Minibinder variants against a Bacteroidota cupin type-2 domain-containing protein

Target, the cupin type-2 domain-containing protein from Bacteroidota (possibly a single domain of it): MKNTAKELQSIPIESTDINTIREVYNFTRTIEGKELSSFNLIRFIVNPDSLSDLDRHEAKEYWYFAKGNGLLYINGNEVQAKEGEVYFFDSLVTHQVKNLSHETNLEILSIWW

Starting minibinder: NKEIKKKEKKIKFLEKAIEFLYELMDEEDEEKFEKKLEELLEYAKGNEPMFQLLQEVKENRKIIGPIIIFLSEMIEDVEKKLEKLKKKAQ

Predicted starting complex, target first:
Amino acid sequence: MKNTAKELQSIPIESTDINTIREVYNFTRTIEGKELSSFNLIRFIVNPDSLSDLDRHEAKEYWYFAKGNGLLYINGNEVQAKEGEVYFFDSLVTHQVKNLSHETNLEILSIWW
Amino acid sequence: NKEIKKKEKKIKFLEKAIEFLYELMDEEDEEKFEKKLEELLEYAKGNEPMFQLLQEVKENRKIIGPIIIFLSEMIEDVEKKLEKLKKKAQ
Repeated sequence: MKNTAKELQSIPIESTDINTIREVYNFTRTIEGKELSSFNLIRFIVNPDSLSDLDRHEAKEYWYFAKGNGLLYINGNEVQAKEGEVYFFDSLVTHQVKNLSHETNLEILSIWW
Repeated sequence: NKEIKKKEKKIKFLEKAIEFLYELMDEEDEEKFEKKLEELLEYAKGNEPMFQLLQEVKENRKIIGPIIIFLSEMIEDVEKKLEKLKKKAQ
């Protein structure tokens, strides 16, 4: 059983957020010839010493910390997020992460719908 | 090596969860679907973020495919790290 996710390509998006460099992947939305439901899947980067956008929306969202660690704010509450961990933001939960590293990027894989 | 075993365990967990999800995608019988979903959730107990993610299927069966892709991307990331660890151990 295989999916076609490996046909994905990253399409950088232009960002006006001076503290964050974002990469957006357009994923093929079929598995075994069936079209998937609408969703968004991105990988984004938070620069050293930088803060992601503070975000809040009706979509549910999950973050996988693919590389690096961060100080994660969930509805203003601080959580130490470690590489390899997954975090959930229910509808309208505010979320934002700070990369406390001075040298390395924080990379997050995000899915929302 | 402890880190190697940990990552291999994570990959195995994610691969099995994906197998369950493919079976769920093809299941047309509502009673069988619910039973298979309960089995998947029981399998994911103890991994709270994954357990919560997989519970989303109860509310929206259309999210199964997107979840498969998300877990597949996680597997690829872990596999890359695992290969690096194995090379260093050689």

All structures and binding outcomes here are predicted by computation, and none has been measured.

Phe70→Ile, in helix 4 of the starting binder, decreases predicted affinity sharply. The phenylalanine rests against the target's Tyr64, Leu109 and Ile111, a hydrophobic patch on its strands. With isoleucine no reliable complex is modelled, so there are no new contacts to compare. The patch probably needs the broad nonpolar ring, and the starting design stays as the current lead.

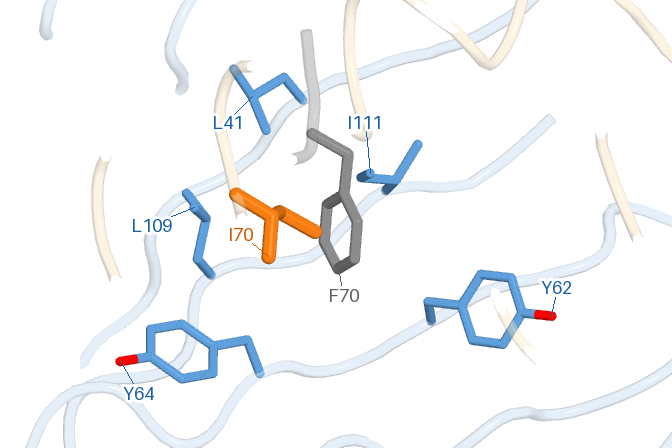
Phe70→Ile near target Tyr64, Leu109 and Ile111, with the old side chain gray, the new one orange and target residues blue. Here and below, any dashes link polar atoms that lie close in one sampled model; the text goes by what most predictions agree on, which may be fewer bonds.

With Tyr22→Ile in helix 1, predicted affinity decreases. The tyrosine lies against target Met1, Ile31 and Glu32, whereas isoleucine only grazes target Lys2. Binder Pro66 also loses touch with target Leu36. The shorter side chain may hold these loops less well in this pose, and the mutation is dropped.

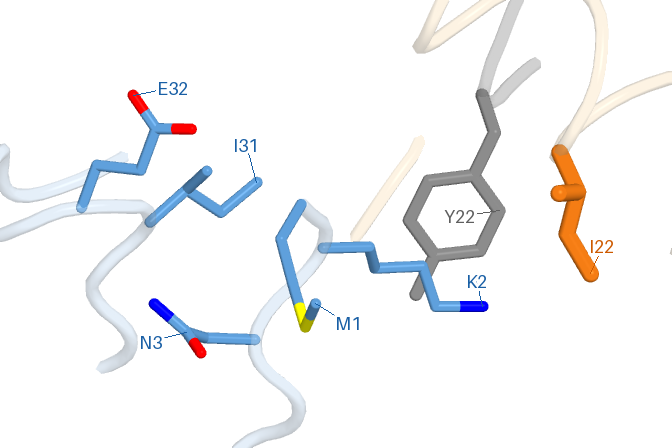
Tyr22→Ile with target Met1, Lys2, Ile31 and Glu32.

The variant Asn60→Tyr/Glu76→Ile/Asp77→Asn/Lys81→Asn also decreases predicted affinity. Binder Tyr60, in a loop, newly reaches target Trp113, while Ile76 makes no lasting contact. In helix 4, Asn77 trades a salt bridge with target Arg43 for hydrogen bonds to target Tyr64 and the Ala66 backbone. Asn81 gives up the lysine's hydrogen bond to that backbone and its salt bridge with target Glu83. That loss is a plausible cost, but the mutations cannot be judged separately, and the set is not kept.

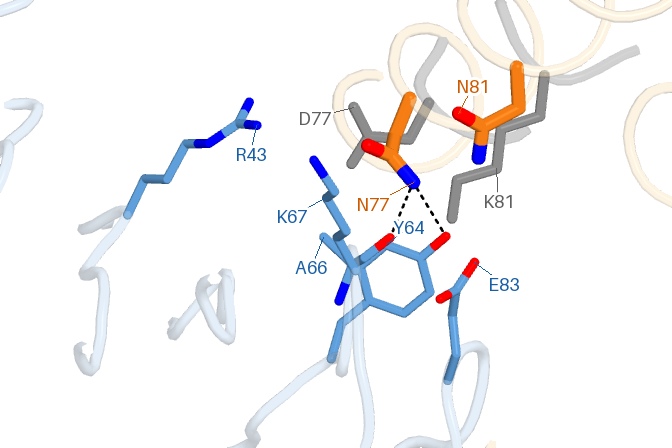
Asp77→Asn and Lys81→Asn with target Arg43, Tyr64, Ala66 and Glu83.

Predicted affinity decreases with Asp77→Leu alone. Leucine sits against target Arg43, Tyr64 and Leu109 but cannot form the aspartate's salt bridge to Arg43. Over in helix 3, binder Glu56 loses its hydrogen bond to target Tyr62. Position 77 seems better served by polar bonding than by added nonpolar surface, so the current lead keeps its aspartate.

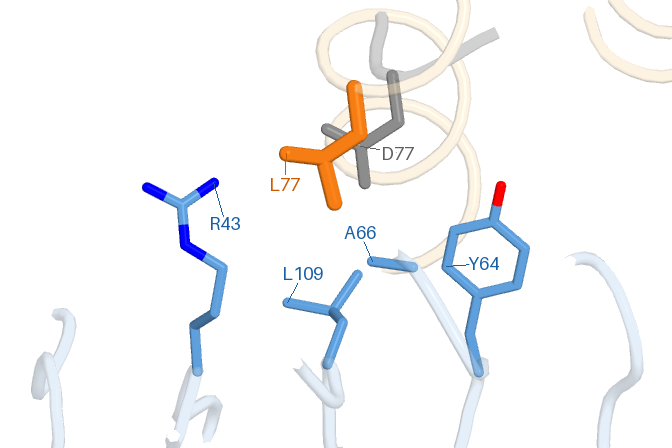
Asp77→Leu with target Arg43, Tyr64, Ala66 and Leu109.

Pro66→Arg/Ile68→Thr/Glu76→Asp/Asp77→Gly, all in helix 4, brings a large decrease in predicted affinity. Binder Arg66 leans on target Trp113 instead of the loop residues Leu36 and Phe39 that proline touches. Gly77 loses the aspartate's hold on target Arg43 and Tyr64, and Thr68 and Asp76 have no stable partners. Binder Gln52 and Glu56 also stop hydrogen bonding to target Tyr62. No single mutation can be blamed, and none is carried forward.

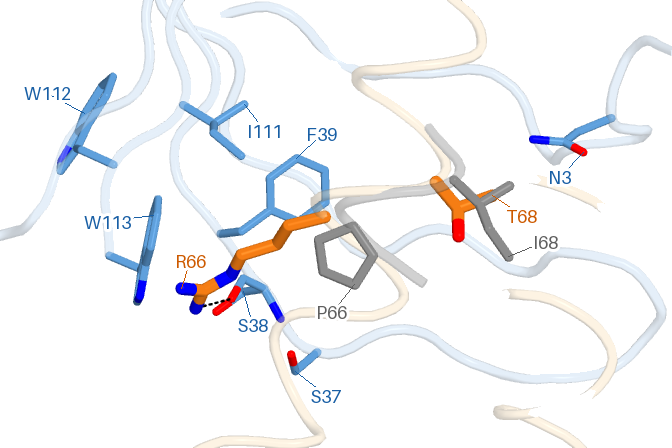
Pro66→Arg and Ile68→Thr with target Asn3, Phe39, Ile111 and Trp113.

Glu59→Ala, in helix 3, decreases predicted affinity. Alanine has neither the reach nor the charge to keep the glutamate's salt bridge with target Lys60, and binder Glu56 loses its hydrogen bond to target Tyr62. Helix 4 picks up nonpolar contacts with target Phe39 and Leu41, but these apparently do not compensate. Glu59 stays.

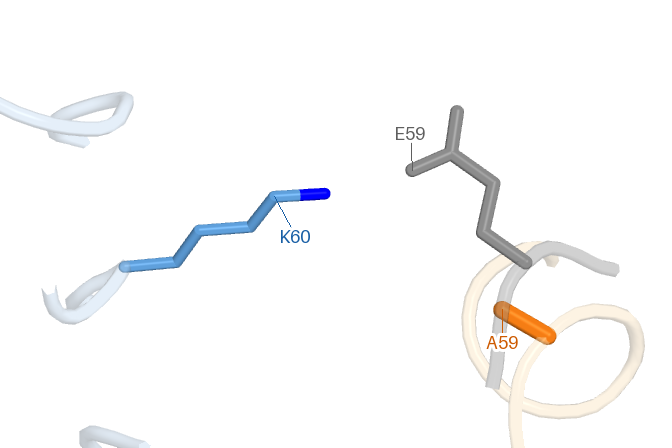
Glu59→Ala beside target Lys60.

Ile68→Val leaves predicted affinity essentially unchanged. Neither side chain holds a lasting contact with the target from this spot in helix 4, which may be why trimming a carbon matters so little. The salt bridge from binder Glu59 to target Lys60 disappears without evident cost, so the model does not always depend on it. The current lead is retained.

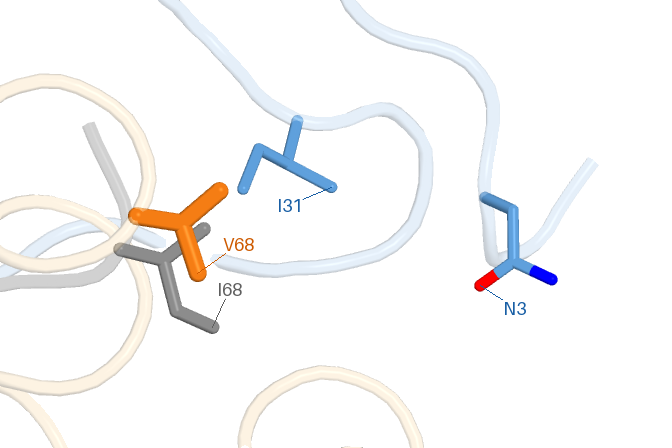
Ile68→Val with target Asn3 and Ile31.

With Pro66→Gly, predicted affinity increases. Proline presses against target Leu36 and Phe39, while glycine only brushes those residues and Ile111. The gains appear elsewhere: binder Ile69 and Phe70 now meet target Leu41, and binder Leu53 meets target Trp113. Removing the rigid ring probably lets helix 4 settle more closely onto the target's strands. This variant becomes the current lead.

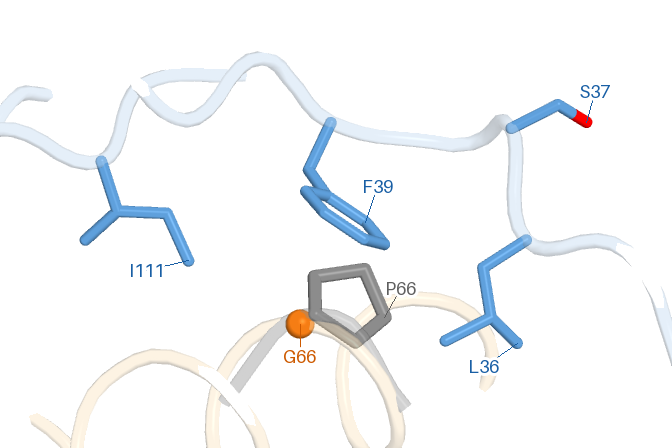
Pro66→Gly with target Leu36, Ser37, Phe39 and Ile111.

Tyr22→Glu makes no appreciable difference to predicted affinity. In the current lead, the tyrosine has moved to lie against target Lys2, and glutamate finds no steady partner. A few contacts lapse elsewhere, including that of binder Leu53 with target Trp113. Position 22 seems peripheral in this pose, although the contacts do not fully explain why isoleucine was costly earlier. Tyr22 is kept.

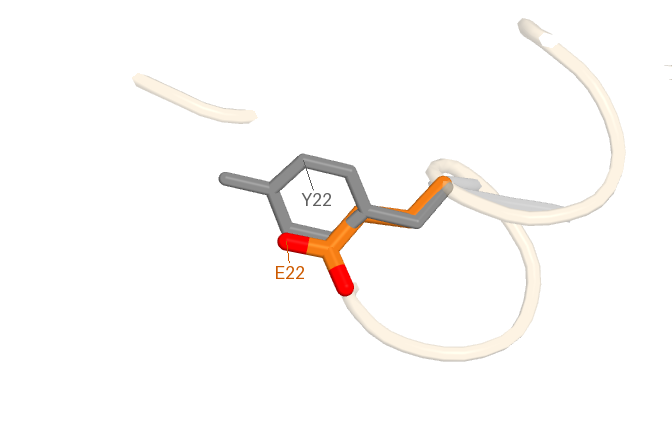
Tyr22→Glu, with the old binder laid onto the new pose and no target residue near enough to draw.

For Gln52→Met/Glu59→Asp/Gly66→Ala/Phe70→His, predicted affinity decreases steeply. No dependable pose emerges, so only the old contacts can be read. Binder Gln52 touches target Phe88 and makes a backbone hydrogen bond with target Tyr62, Glu59 pairs with target Lys60, and Gly66 skims the target's loop. Phe70 nestles among target Leu41, Tyr64, Leu109, Ser110 and Ile111. A smaller, more polar histidine there is a reasonable suspect given the isoleucine result, but it is not tested alone. The variant is discarded.

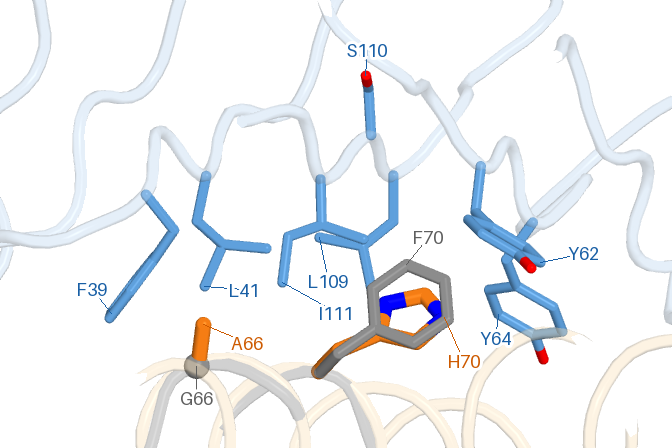
Phe70→His and Gly66→Ala laid onto the earlier design's pose, with target Phe39, Leu41, Tyr64, Leu109 and Ile111.

Asn60→Asp/Lys62→Asp/Glu73→Leu/Asp77→Asn increases predicted affinity. Binder Leu73 gives up the glutamate's salt bridge to target Arg43 but extends its nonpolar contacts from target Phe27 and Leu109 to Ala5 and Leu41 as well. Asn77 also leaves Arg43, and hydrogen bonds to target Tyr64 and the Ala66 backbone. Binder Asp62 gains a backbone hydrogen bond with target Ser38, while Asp60, like the asparagine before it, only grazes target Trp113.

Leucine plausibly suits its hydrophobic surroundings better than a charged side chain does. Credit cannot be assigned, however, and Asn77 made the same bonds in an earlier variant that fared worse. All four mutations pass into the current lead.

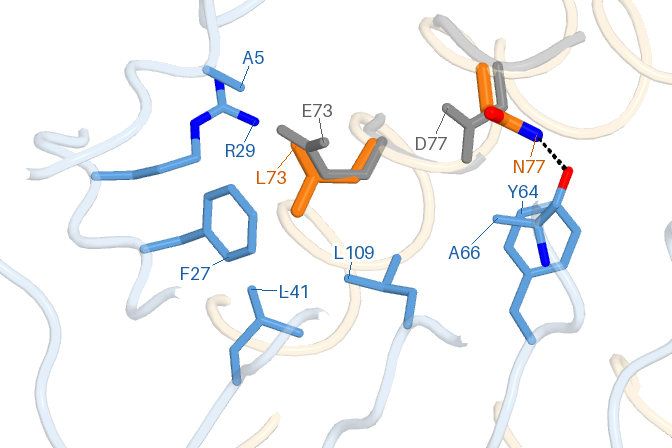
Glu73→Leu and Asp77→Asn with target Ala5, Phe27, Leu41, Tyr64, Ala66 and Leu109.

Pro49→Leu, in helix 3, decreases predicted affinity. Both side chains touch target Val86, but with leucine the neighbouring binder Met50 loses Val86, and binder Gln52 loses its backbone hydrogen bond with target Tyr62. The compact proline may help seat this end of the helix, and it is retained.

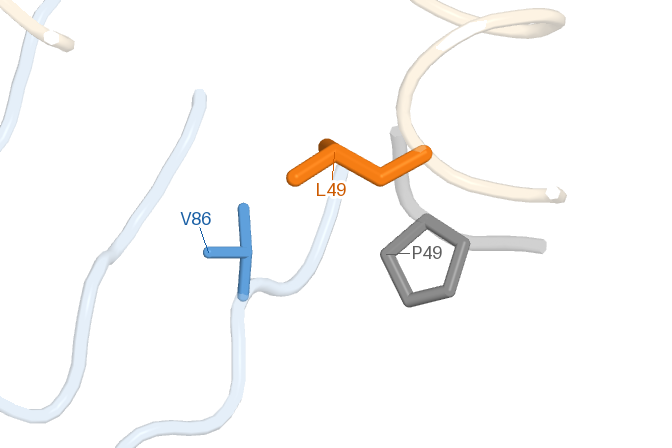
Pro49→Leu beside target Val86.

A large decrease in predicted affinity follows Glu56→Leu. This helix 3 glutamate lies against target Trp113, forms a salt bridge with target Lys60 and hydrogen bonds to target Tyr62. Leucine fits among the rings of target Tyr62, Phe88 and Trp113 but makes neither polar bond, and binder Met50 and Gln52 lose packing contacts. Although the site is aromatic, it appears to need the carboxylate, so Glu56 stays.

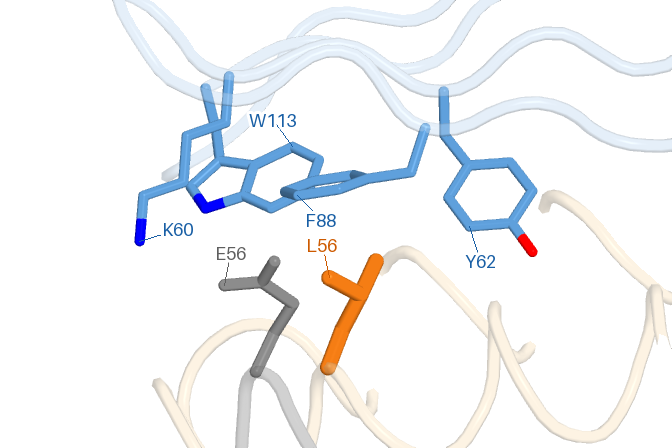
Glu56→Leu with target Lys60, Tyr62, Phe88 and Trp113.

Tyr22→His/Gly66→Phe/Phe70→Trp/Lys81→Trp decreases predicted affinity greatly. Binder Phe66 reaches target Phe27, Arg29, Leu36 and Phe39, while Trp70 moves off target Leu109 and toward Trp63 and Val86. Trp81 replaces the salt bridge to target Glu83 with a hydrogen bond and loses the target's Ala66 backbone. His22 has no lasting contact. The whole pose shifts, and binder Gln52 parts from target Tyr62. Together the larger rings probably push the binder out of place, and the variant is set aside.

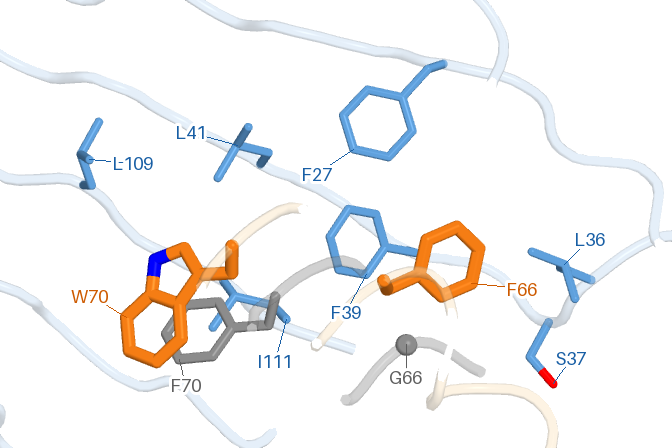
Phe70→Trp and Gly66→Phe with target Phe27, Leu36, Phe39, Leu41, Leu109 and Ile111.

Predicted affinity holds about level with Lys10→Arg in helix 1. Both side chains hydrogen bond to the backbone of target Gly84. Either long, positively charged donor seems able to serve this carbonyl, and the current lead keeps its lysine.

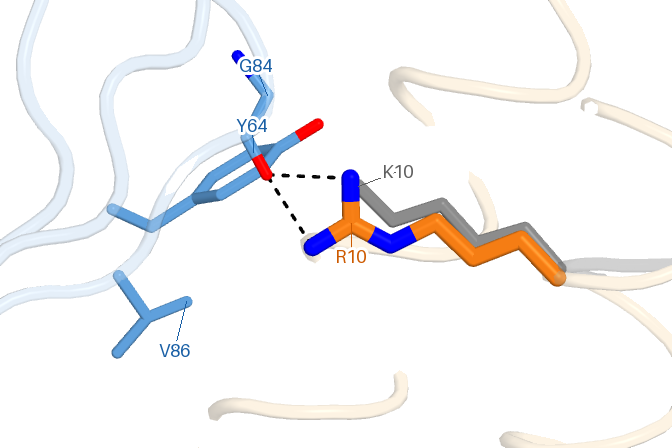
Lys10→Arg with target Tyr64, Gly84 and Val86.

Glu56→Phe produces a steep decrease in predicted affinity. The ring contacts target Lys60, Phe88 and Trp113, but the salt bridge and the hydrogen bond to target Tyr62 are gone. As with leucine, binder Met50 slips off target Val86, and binder Gln52 off target Tyr62 and Phe88. Aromatic packing appears unable to replace the polar bonds, and the mutation is dropped.

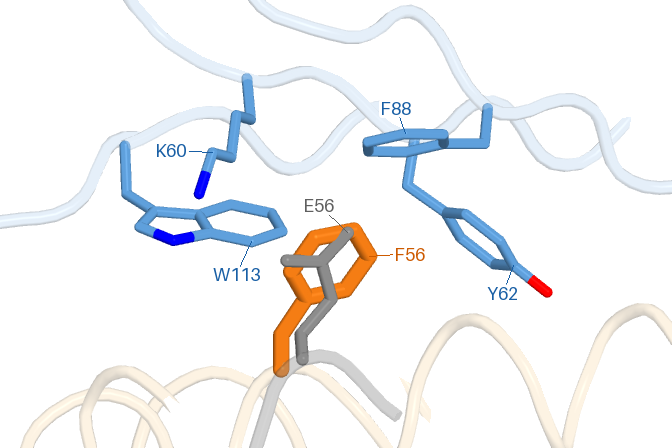
Glu56→Phe with target Lys60, Tyr62, Phe88 and Trp113.

With Glu15→Gln/Glu56→Gln/Glu59→Gln/Asp62→Trp, predicted affinity decreases markedly. Binder Gln56 and Gln59 still hydrogen bond to target Lys60, but neither can form a salt bridge, and Gln56 no longer bonds to target Tyr62. Binder Trp62 rests on target Ser38 without the former backbone hydrogen bond, and position 15 has no steady contact either way. The result fits a need for negative charge near target Lys60, though it does not isolate one. The current lead stands.

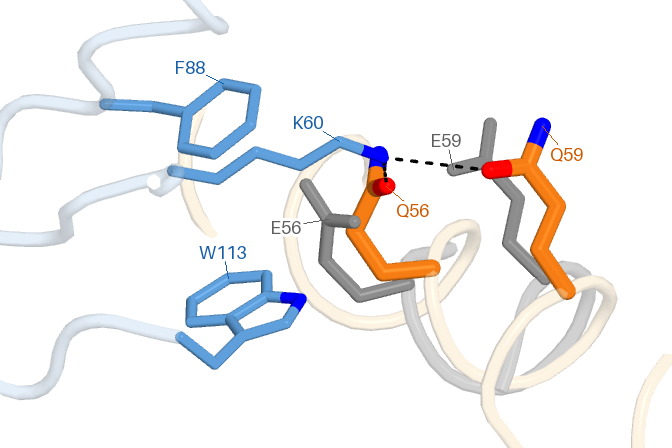
Glu56→Gln and Glu59→Gln with target Lys60, Phe88 and Trp113, the old binder laid onto the new pose.

Met25→Ile/Leu53→Tyr/Glu59→Gln/Met74→Tyr decreases predicted affinity by a wide margin. Binder Ile25 exchanges contact with target Ile31 for a backbone hydrogen bond with target Lys34, and Gln59 loses target Lys60. Tyr53 spreads from target Tyr62 onto Phe88, Ile111 and Trp113. Tyr74 keeps the methionine's contacts with target Tyr64 and Val86 and bonds to the target's Gly84 backbone, which binder Lys10 lets go. Binder Gln52 also leaves target Tyr62. The tyrosines may displace existing interactions, but their share is unknown, and the set is rejected.

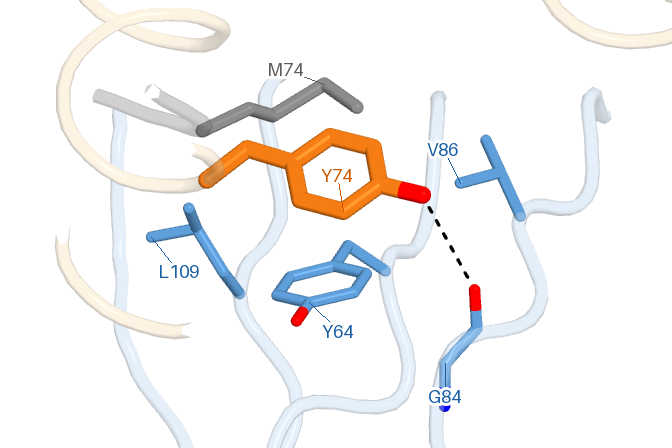
Met74→Tyr with target Tyr64, Gly84, Val86 and Leu109.

Glu56→Pro results in a large decrease in predicted affinity. Proline touches target Phe88 and Trp113 but offers nothing to target Lys60 or Tyr62, and binder Met50 and Gln52 again lose packing contacts. Proline may also strain helix 3, though the missing carboxylate is what every replacement here has in common. Glu56 is kept.

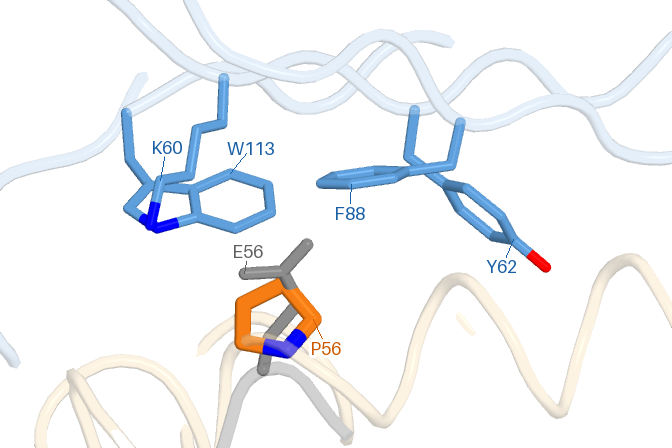
Glu56→Pro with target Lys60, Tyr62, Phe88 and Trp113.

The best design overall carries Asn60→Asp/Lys62→Asp/Pro66→Gly/Glu73→Leu/Asp77→Asn. Its predicted affinity is far higher than that of the starting binder, and its interface is modelled with confidence.

Final sequence: NKEIKKKEKKIKFLEKAIEFLYELMDEEDEEKFEKKLEELLEYAKGNEPMFQLLQEVKEDRDIIGGIIIFLSLMIENVEKKLEKLKKKAQ

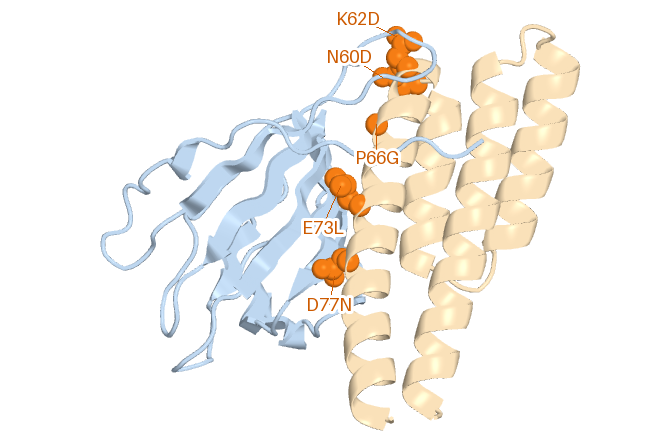
The whole final complex, with the target pale blue, the binder pale orange and side chains that differ from the start as orange spheres.

The predictions favor a binder that meets this target's strands with helices 3 and 4, anchored by Phe70 and Glu56. Position 70 does best with phenylalanine against target Tyr62, Tyr64, Leu109 and Ile111. Position 56 needs a glutamate that can bond to both target Lys60 and Tyr62, with binder Glu59 supplying further negative charge. Glycine is favored at binder position 66, apparently because it leaves room, and proline at 49, beside target Val86.

Around these, the favored design places binder Leu73 in the hydrophobic patch at target Phe27, Leu41 and Leu109, and binder Asn77 within hydrogen-bonding reach of target Tyr64 and Ala66, although both are supported only as part of a group. Long basic side chains suit the edges, with binder Lys81 at target Glu83 and lysine or arginine at binder position 10 for the target's Gly84 backbone.

The predictions argue against nonpolar replacements at binder positions 56, 59 and 77, against shrinking Phe70, and against adding several bulky rings at once. New contacts offer little when they come with helix 3 losing its hold on target Tyr62 and Val86.